# Shaping a nanobody against an Aspergillus ABM domain-containing protein

Target sequence: MSSGEFYNIVKLVPKPGKFNEVVEAFKTLSKYVEANEPKTQIYYAVQPYNTEELVIVEKYTDTENLKAHASTPEFKAFSKAIGPCLAQPPQMQRGGFVAGFAGRSKL

Starting nanobody: EVQLVESGGGLVQPGRSLTLSCAASGFTFGIIQMGWYRQAPGKQRELVAAIYADYTFPADSVKGRFTISRDNAKNSIYLQMNSLRPEDTALYYCAAIDYFTGEIYWGQGTQVTVSS

Computed backbone of the complex, before any changes:
Amino acid sequence: MSSGEFYNIVKLVPKPGKFNEVVEAFKTLSKYVEANEPKTQIYYAVQPYNTEELVIVEKYTDTENLKAHASTPEFKAFSKAIGPCLAQPPQMQRGGFVAGFAGRSKL
Amino acid sequence: EVQLVESGGGLVQPGRSLTLSCAASGFTFGIIQMGWYRQAPGKQRELVAAIYADYTFPADSVKGRFTISRDNAKNSIYLQMNSLRPEDTALYYCAAIDYFTGEIYWGQGTQVTVSS
């Protein structure tokens, strides 16, 4: 069982015409996570250019942090909302930090 | 650790039906995505159908013929295979993704052979 920090990279591929619905579901979940799950250190999504795909980047303190997140009614509501919108099942990869930084003030 | 046991494979004639079963046991708390994959001789393993929560994702090659379903009380998934064709001949594997560890668990496979 992992006791250290780790990342999840999750790719979602919505059905044609369902991208915005998936984005709105993620916005709702991410606002909840930011306000209520202080152990979750990174939780955002990006859209690769020229795709209708959503790539979510998550960083957790440990596996217990993820277990708590995944057990919330809000996460379950997210999963229920996006399920019918997806063209393929979510793809997930887990990894560790290699190098870099996050967060600079914008000017 | 999760263990997956498939059953229901066999030899059938074209046009007939089979139902595959896969039971998950062990620590299954974090498993919300499961699926059926198959591997024919000399080919790569390919997705046949997946289930995420209560939503299903059949591969295009089997859409309309195969249906995946899940019984959460038994930690089991099923694959109903109708209108079987010789090209469906393969070793069929159950897979489960443990959302909490990120690990993918595979069963040992059950052989489906479709021939006259």
């Amino acid at each position: 069982m992992s006791s250290g920090e780790f990342y999840n990279i999750v790719k979602l591929v919505p059905k044609p015409g369902k991208f915005n619905e998936v984005v709105e579901a993620f916005k709702t979940l991410s606002k909840y996570v930011e306000a209520n799950e202080p152990k979750t250190q990174i939780y955002y999504a990006v859209q690769p250019y020229n795709t209708e795909e959503l790539v979510i980047v998550e960083k957790y303190t440990d596996t217990e942090n993820l277990k708590a997140h995944a057990s919330t009614p809000e996460f379950k509501a997210f999963s229920k909302a996006i399920g019918p919108c997806l063209a393929q099942p979510p793809q997930m990869q887990r990894g560790g930090f290699v190098a870099g930084f996050a967060g600079r003030s914008k000017l | 650790e999760v263990q997956l046991v498939e059953s229901g494979g066999g030899l059938v004639q074209p046009g007939r039906s089979l139902t595959l079963s896969c039971a998950a046991s062990g620590f299954t708390f974090g498993i919300i995505q499961m699926g059926w994959y198959r591997q024919a001789p000399g080919k790569q393993r390919e997705l046949v159908a997946a289930i995420y929560a209560d939503y299903t994702f059949p591969a295009d090659s089997v859409k309309g013929r195969f249906t995946i379903s899940r019984d959460n009380a038994k930690n089991s998934i099923y694959l109903q295979m109708n209108s079987l064709r010789p090209e469906d001949t393969a070793l069929y594997y159950c897979a489960a993704i443990d959302y909490f560890t990120g690990e993918i668990y595979w069963g040992q496979g059950t052989q489906v052979t479709v021939s006259s």

The site on the target combines a helical face (including Leu66, Lys67, Phe75 and Ser79), a loop from Leu86 to Pro90, and strands bearing Glu58, Tyr60, Met92 and Arg94. Numbering is sequential along each chain rather than by an antibody scheme, and every edit is in the binder. All structures and effects on binding are a model's presumably reasonable guesses, not measurements.

## CDR2 and its neighbors along the helix and loop

What do Y52L, F57W and G102E do together? Binder Tyr52 hydrogen-bonds to target Ser79, Phe57 lies along the target loop, and Gly102 grazes target Met92 and Arg94.

Prediction: The modelled interface deteriorates sharply. No reliable pose emerges, so contacts cannot show which edit is responsible.

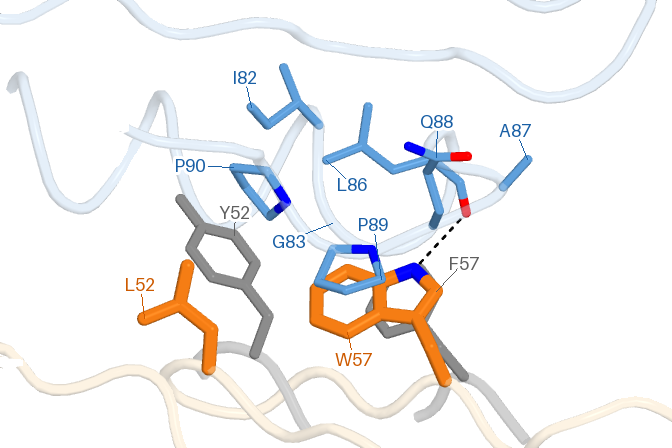
F57W and Y52L beside target Leu86 to Pro90, with old side chains gray, new ones orange and target residues blue. Dashes in these pictures mark polar contacts in a single prediction; a bond that most other predictions lack is treated as absent in the text.

What follows from Y52N and Y99G? Binder Tyr52 touches target Ser79 and Pro90, while Tyr99 rests against target Ala70, Phe75 and Met92.

Prediction: The calculation strongly disfavors the pair and cannot place the binder confidently. Losing both rings probably removes too much packing surface.

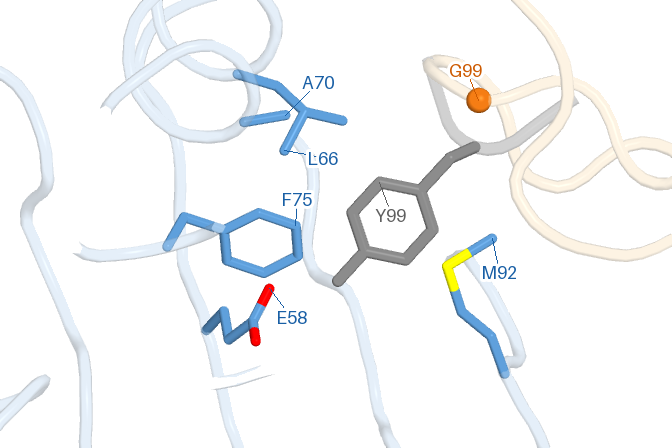
Y99G, overlaid on the parent's pose, near target Ala70, Phe75 and Met92.

How does Y55T fare? Binder Tyr55 covers target Gly83 and Pro84.

Prediction: Predicted affinity increases, and this design becomes the parent, the base for further edits. Thr55 keeps target Gly83, and binder Tyr52 gains target Ile82. A smaller neighbor may let that tyrosine settle against the helix.

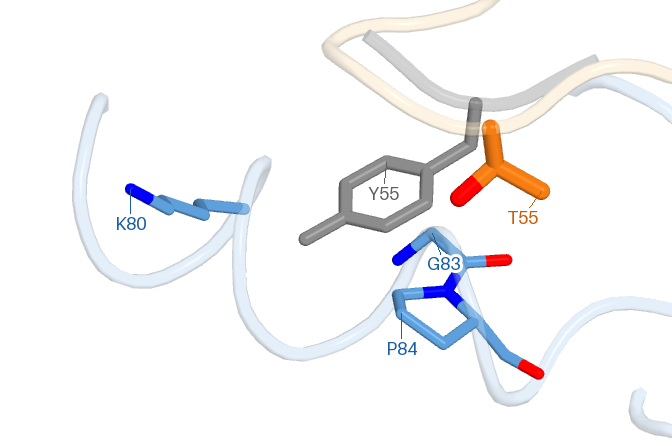
Y55T beside target Gly83 and Pro84.

What about Y52F with F100V? Binder Tyr52 bonds to target Ser79; Phe100 touches target Lys67, its backbone bonding to target Arg94.

Prediction: Predicted affinity is about unchanged, and the parent stays. Val100 preserves both contacts, while Phe52 keeps only target Pro90. New contacts, including binder Ile31 against target Phe75, may compensate.

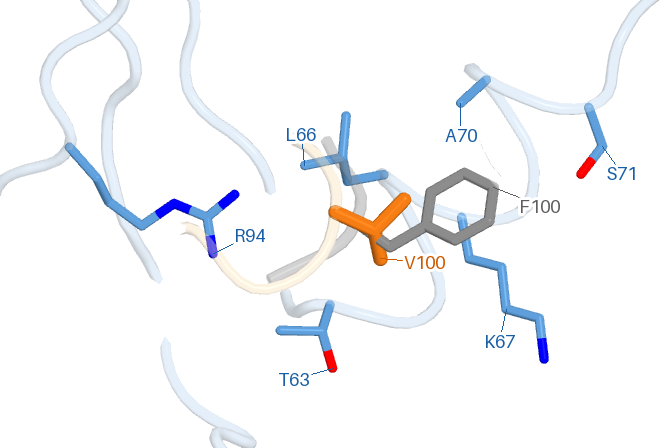
F100V near target Lys67 and Arg94.

What happens with A50F and F57S? Binder Ala50 only brushes target Pro89, whereas Phe57 spans target Leu86 to Pro89.

Prediction: The predicted effect is neutral, and neither edit is kept. Ser57 makes little contact, but Phe50 now covers the same loop stretch, apparently replacing the lost ring.

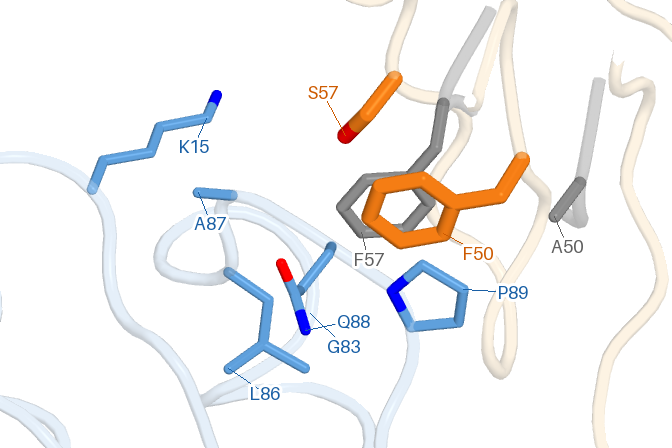
F57S and A50F along target Leu86 to Pro89.

How do F57I and Y99W fare? Binder Phe57 lines the loop, and Tyr99 meets target Phe75 and Met92.

Prediction: Predicted affinity decreases greatly. Trp99 adds target Val10 and Pro90, but Ile57 loses target Leu86 and Ala87. Poorer loop coverage may outweigh the gains, or tryptophan may fit badly.

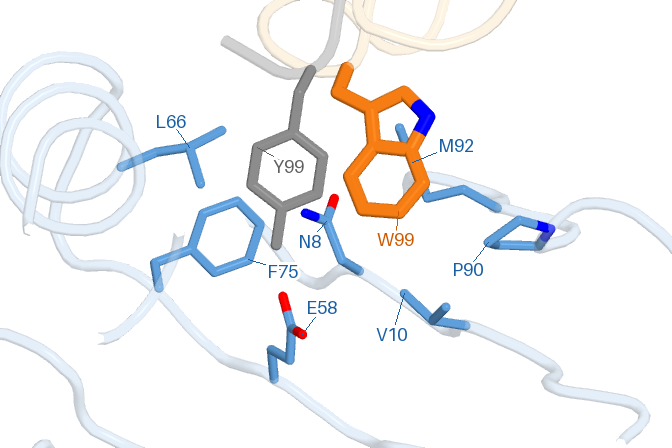
Y99W among target Val10, Phe75, Pro90 and Met92.

What do D54W and T55F change? Binder Asp54 grazes target Lys80, and Thr55 sits on target Gly83.

Prediction: The predicted effect is strongly negative. Trp54 finds no steady partner, Phe55 reaches target Pro84, and the pose shifts. Binder Tyr52 loses its packing against the helix, suggesting that bulk here displaces it.

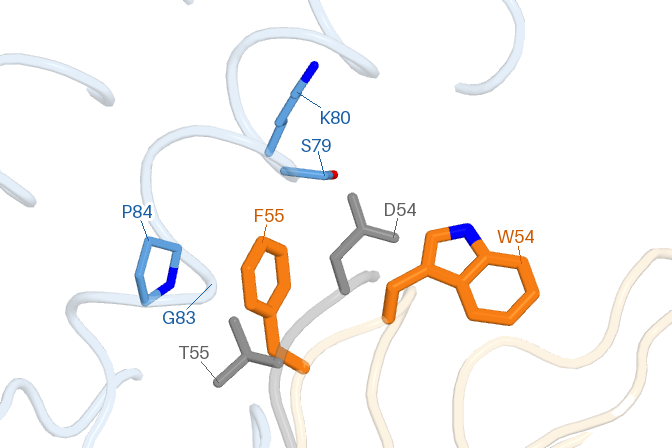
T55F and D54W near target Lys80, Gly83 and Pro84.

What comes of Q33R, Y52H and A53I? Binder Gln33 bonds to the backbone of target Pro90, Tyr52 bridges helix and loop, and Ala53 skims target Ser79 and Lys80.

Prediction: The trio is predicted to impair binding severely, and no dependable pose results. Crowding or lost tyrosine contacts could contribute.

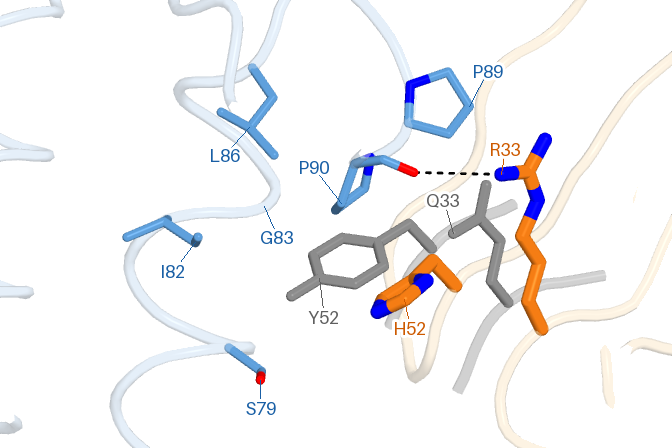
Y52H and Q33R near target Ser79 and Pro90.

How about Y52V, T55A and F100T? Binder Tyr52 spans helix and loop, Thr55 touches target Gly83, and Phe100 meets target Lys67.

Prediction: This design is heavily disfavored by the calculation. Ala55 retains target Gly83 and Thr100 moves to target Leu66, but Val52 scarcely reaches the target. Valine is probably too short to bridge the gap.

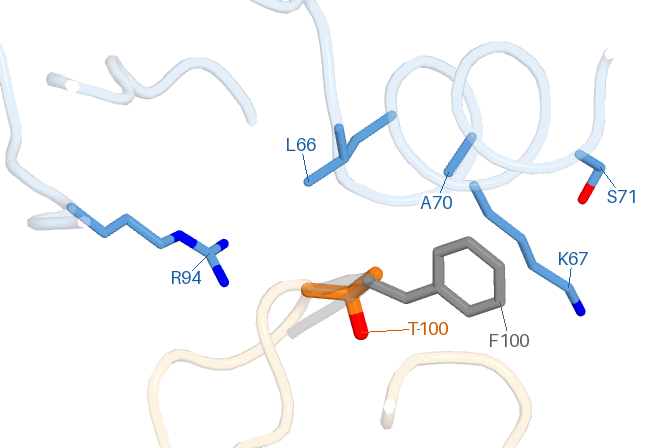
F100T near target Leu66, Lys67 and Arg94.

## The target loop and adjoining strand

What do F57M and G102W bring? Binder Phe57 covers the loop, while Gly102 lightly contacts target Met92 and Arg94.

Prediction: The modelled interface deteriorates. Met57 loses target Ala87, and Trp102 presses against target Asn8, Met92 and Arg94. Binder Gln33 and Thr101 lose their hydrogen bonds to the target, perhaps a cost of accommodating tryptophan.

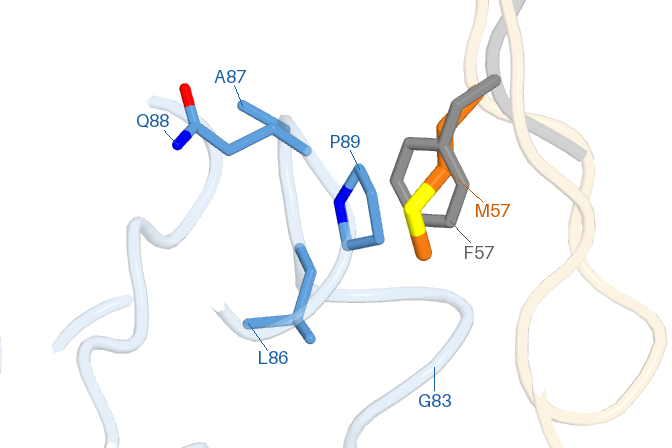
F57M along target Leu86 to Pro89.

What is the effect of Q33E with Y52F? Binder Gln33 bonds to target Pro90's backbone, and Tyr52 to target Ser79.

Prediction: Predicted affinity decreases. Glu33 rests on target Pro89 and Phe52 keeps most of its packing, but both bonds vanish. Neither new side chain normally donates a hydrogen bond, which may explain the cost in this setting.

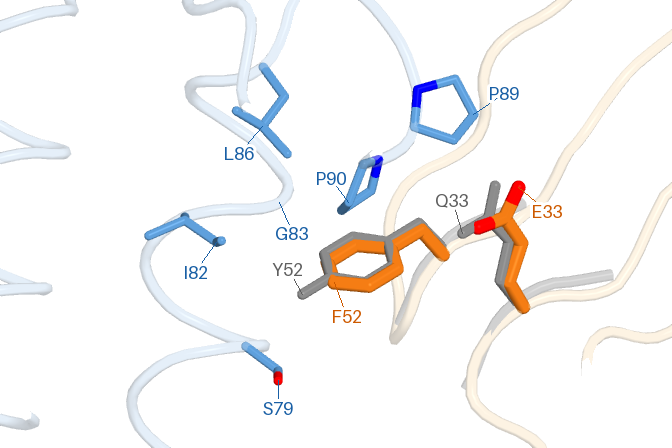
Y52F and Q33E near target Ser79, Pro89 and Pro90.

How do F57L, F100I and G102R combine? Binder Phe57 lines the loop, Phe100 touches target Lys67, and Gly102 skims target Met92 and Arg94.

Prediction: The calculation strongly disfavors them. Leu57 loses target Leu86 and Ala87, and Ile100 shifts to target Leu66. Arg102 bonds to target Met92's backbone but approaches target Arg94. Charge repulsion and reduced loop coverage are plausible causes.

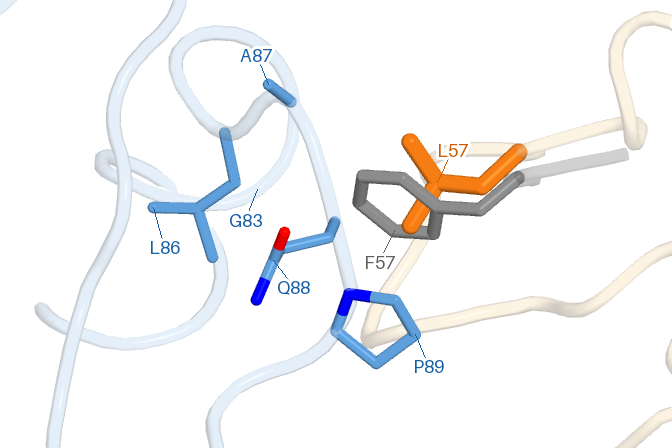
F57L beside target Leu86 to Pro89.

What does F57S do alone? Binder Phe57 contacts target Leu86 through Pro89.

Prediction: It is predicted to impair binding greatly, leaving no trustworthy pose. The same edit is tolerated alongside A50F, so the loop seems to need a ring that either position can supply.

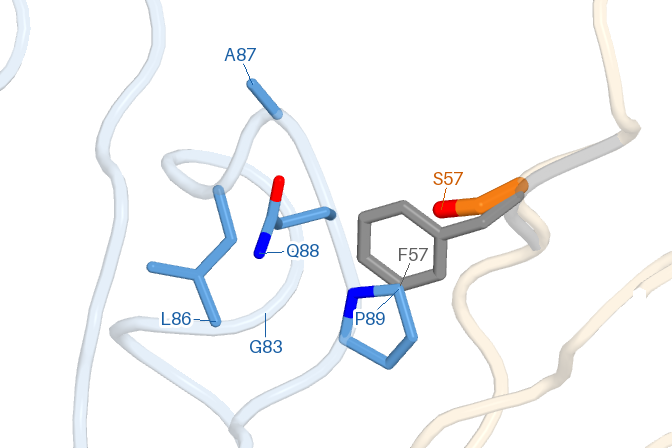
F57S, overlaid on the parent's pose, beside target Leu86 to Pro89.

What if Q33E and Y52F come with F100V? Binder Gln33 and Tyr52 bond to target Pro90 and Ser79, and Phe100 leans on target Lys67.

Prediction: The calculation rates this level with the parent, which stays. Val100 keeps the old contacts, and both side-chain bonds are again absent. Since Q33E with Y52F alone is disfavored, F100V appears helpful, though the contacts do not show why.

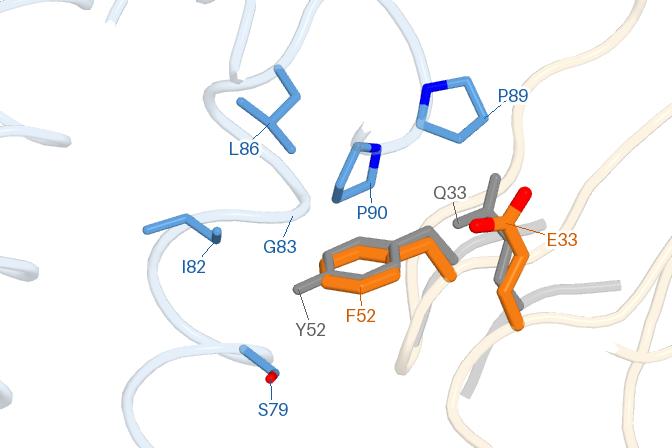
Y52F and Q33E beside target Ser79, Ile82 and Pro90.

## CDR3 and the edges of the site

How does Y99R fare? Binder Tyr99 lies against target Phe75 and Met92.

Prediction: The predicted effect is negative. Arg99 retains target Phe75 and the backbone bond to target Arg94 but loses target Met92. A flexible, charged chain probably suits this nonpolar patch less than tyrosine does.

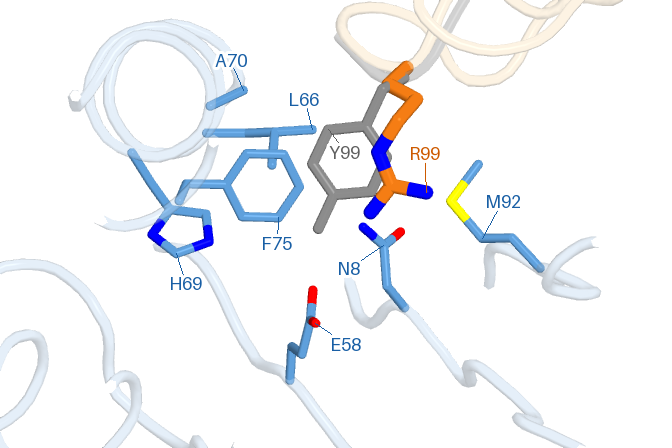
Y99R near target Glu58, Phe75 and Met92.

What results from I32L and T55I? Binder Ile32 brushes target Phe75 and Ser79, and Thr55 touches target Gly83.

Prediction: Predicted affinity decreases. Leu32 remains peripheral, Ile55 adds target Pro84, and binder Tyr52 loses target Ile82. Again, a larger residue at 55 may unseat the tyrosine.

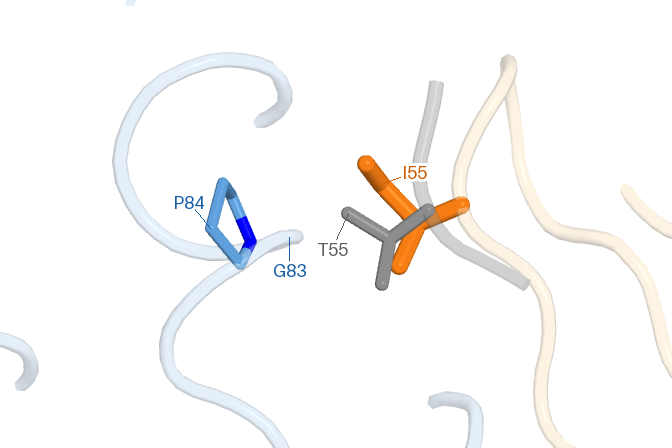
T55I beside target Gly83 and Pro84.

What do I97F, F100V and I104R do? Binder Ile97 grazes target Met92, Phe100 meets target Lys67, and Ile104 has no stable contact.

Prediction: The modelled interface improves, and all three edits enter the parent. Phe97 settles against target Met92, Val100 preserves the old contacts, and Arg104 has no steady partner. Aromatic rings pair well with methionine, but the credit cannot be divided.

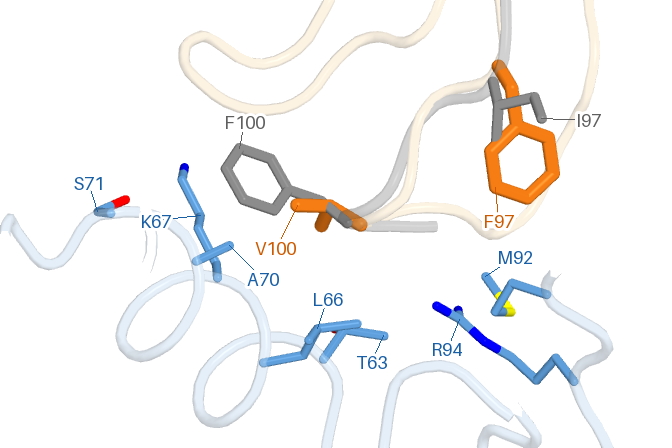
F100V and I97F near target Lys67, Met92 and Arg94.

What about I32T and T101A? Binder Ile32 now has no lasting contact, and Thr101 bonds through its backbone to target Arg94.

Prediction: The pair is predicted to improve binding and is carried forward. Ala101 keeps the bond, and Thr32 makes no steady contact. Binder Tyr52 gains target Leu86, while Tyr99 gains target Leu66 and a hydrogen bond to target Glu58, suggesting an indirect benefit.

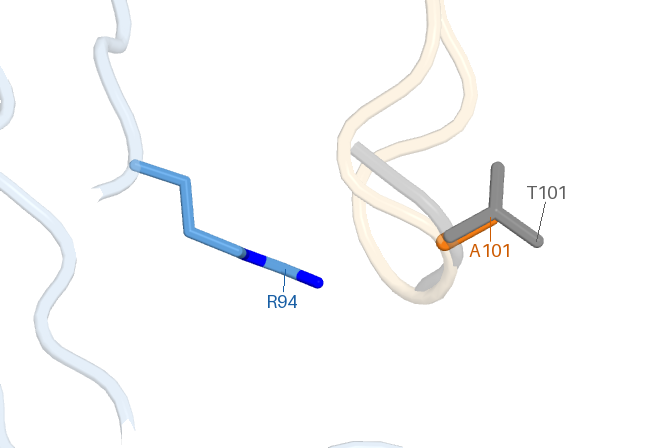
T101A beside target Arg94.

How do D54E and F97P fare? Binder Asp54 skims target Lys80, and Phe97 rests on target Met92.

Prediction: The calculation disfavors the pair. Glu54 forms a salt bridge with target Lys80, but Pro97 loses contact, and binder Tyr99 loses target Glu58, Leu66 and Ala70. Proline may distort CDR3 enough to outweigh the bridge.

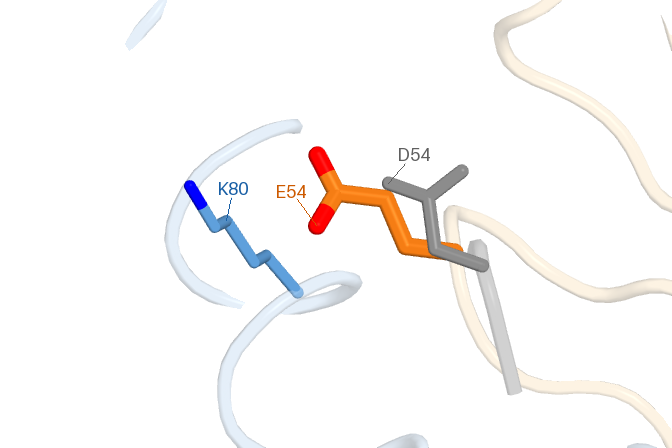
D54E beside target Lys80.

## The whole interface

The best design carries I32T, Y55T, I97F, F100V, T101A and I104R. The calculation strongly favors it over the start and models its interface confidently.

Final nanobody: EVQLVESGGGLVQPGRSLTLSCAASGFTFGITQMGWYRQAPGKQRELVAAIYADTTFPADSVKGRFTISRDNAKNSIYLQMNSLRPEDTALYYCAAFDYVAGERYWGQGTQVTVSS

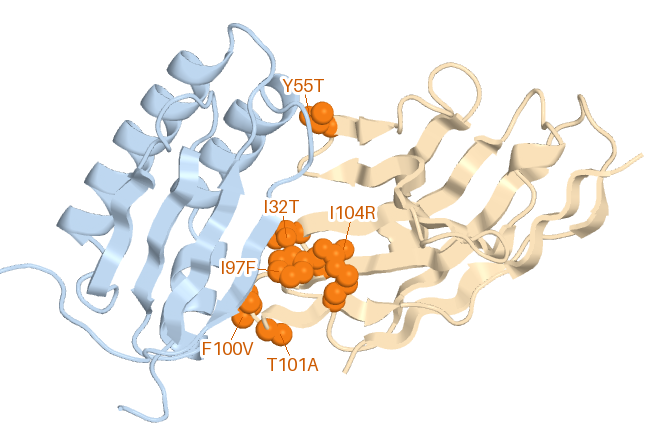
The final complex, with the target pale blue, the binder pale orange and side chains changed from the start as orange spheres.

The predictions favor aromatic binder residues across the site: Tyr52 between helix and loop, Phe57 along the loop (or Phe50 in its place), and Tyr99 against target Phe75 and Met92, hydrogen-bonding to target Glu58 and Tyr60. The best design also sets Phe97 on target Met92 and keeps Gln33 bonded to target Pro90.

Around these, they favor compact binder residues: threonine at 55, and valine and alanine at 100 and 101, where the backbone bonds to target Arg94. They disfavor designs that uncover the loop, shrink 52 below phenylalanine, replace Tyr99, put proline at 97, or add bulk at 55 or 102. A new contact at the edge seldom pays in these models when central contacts are lost with it.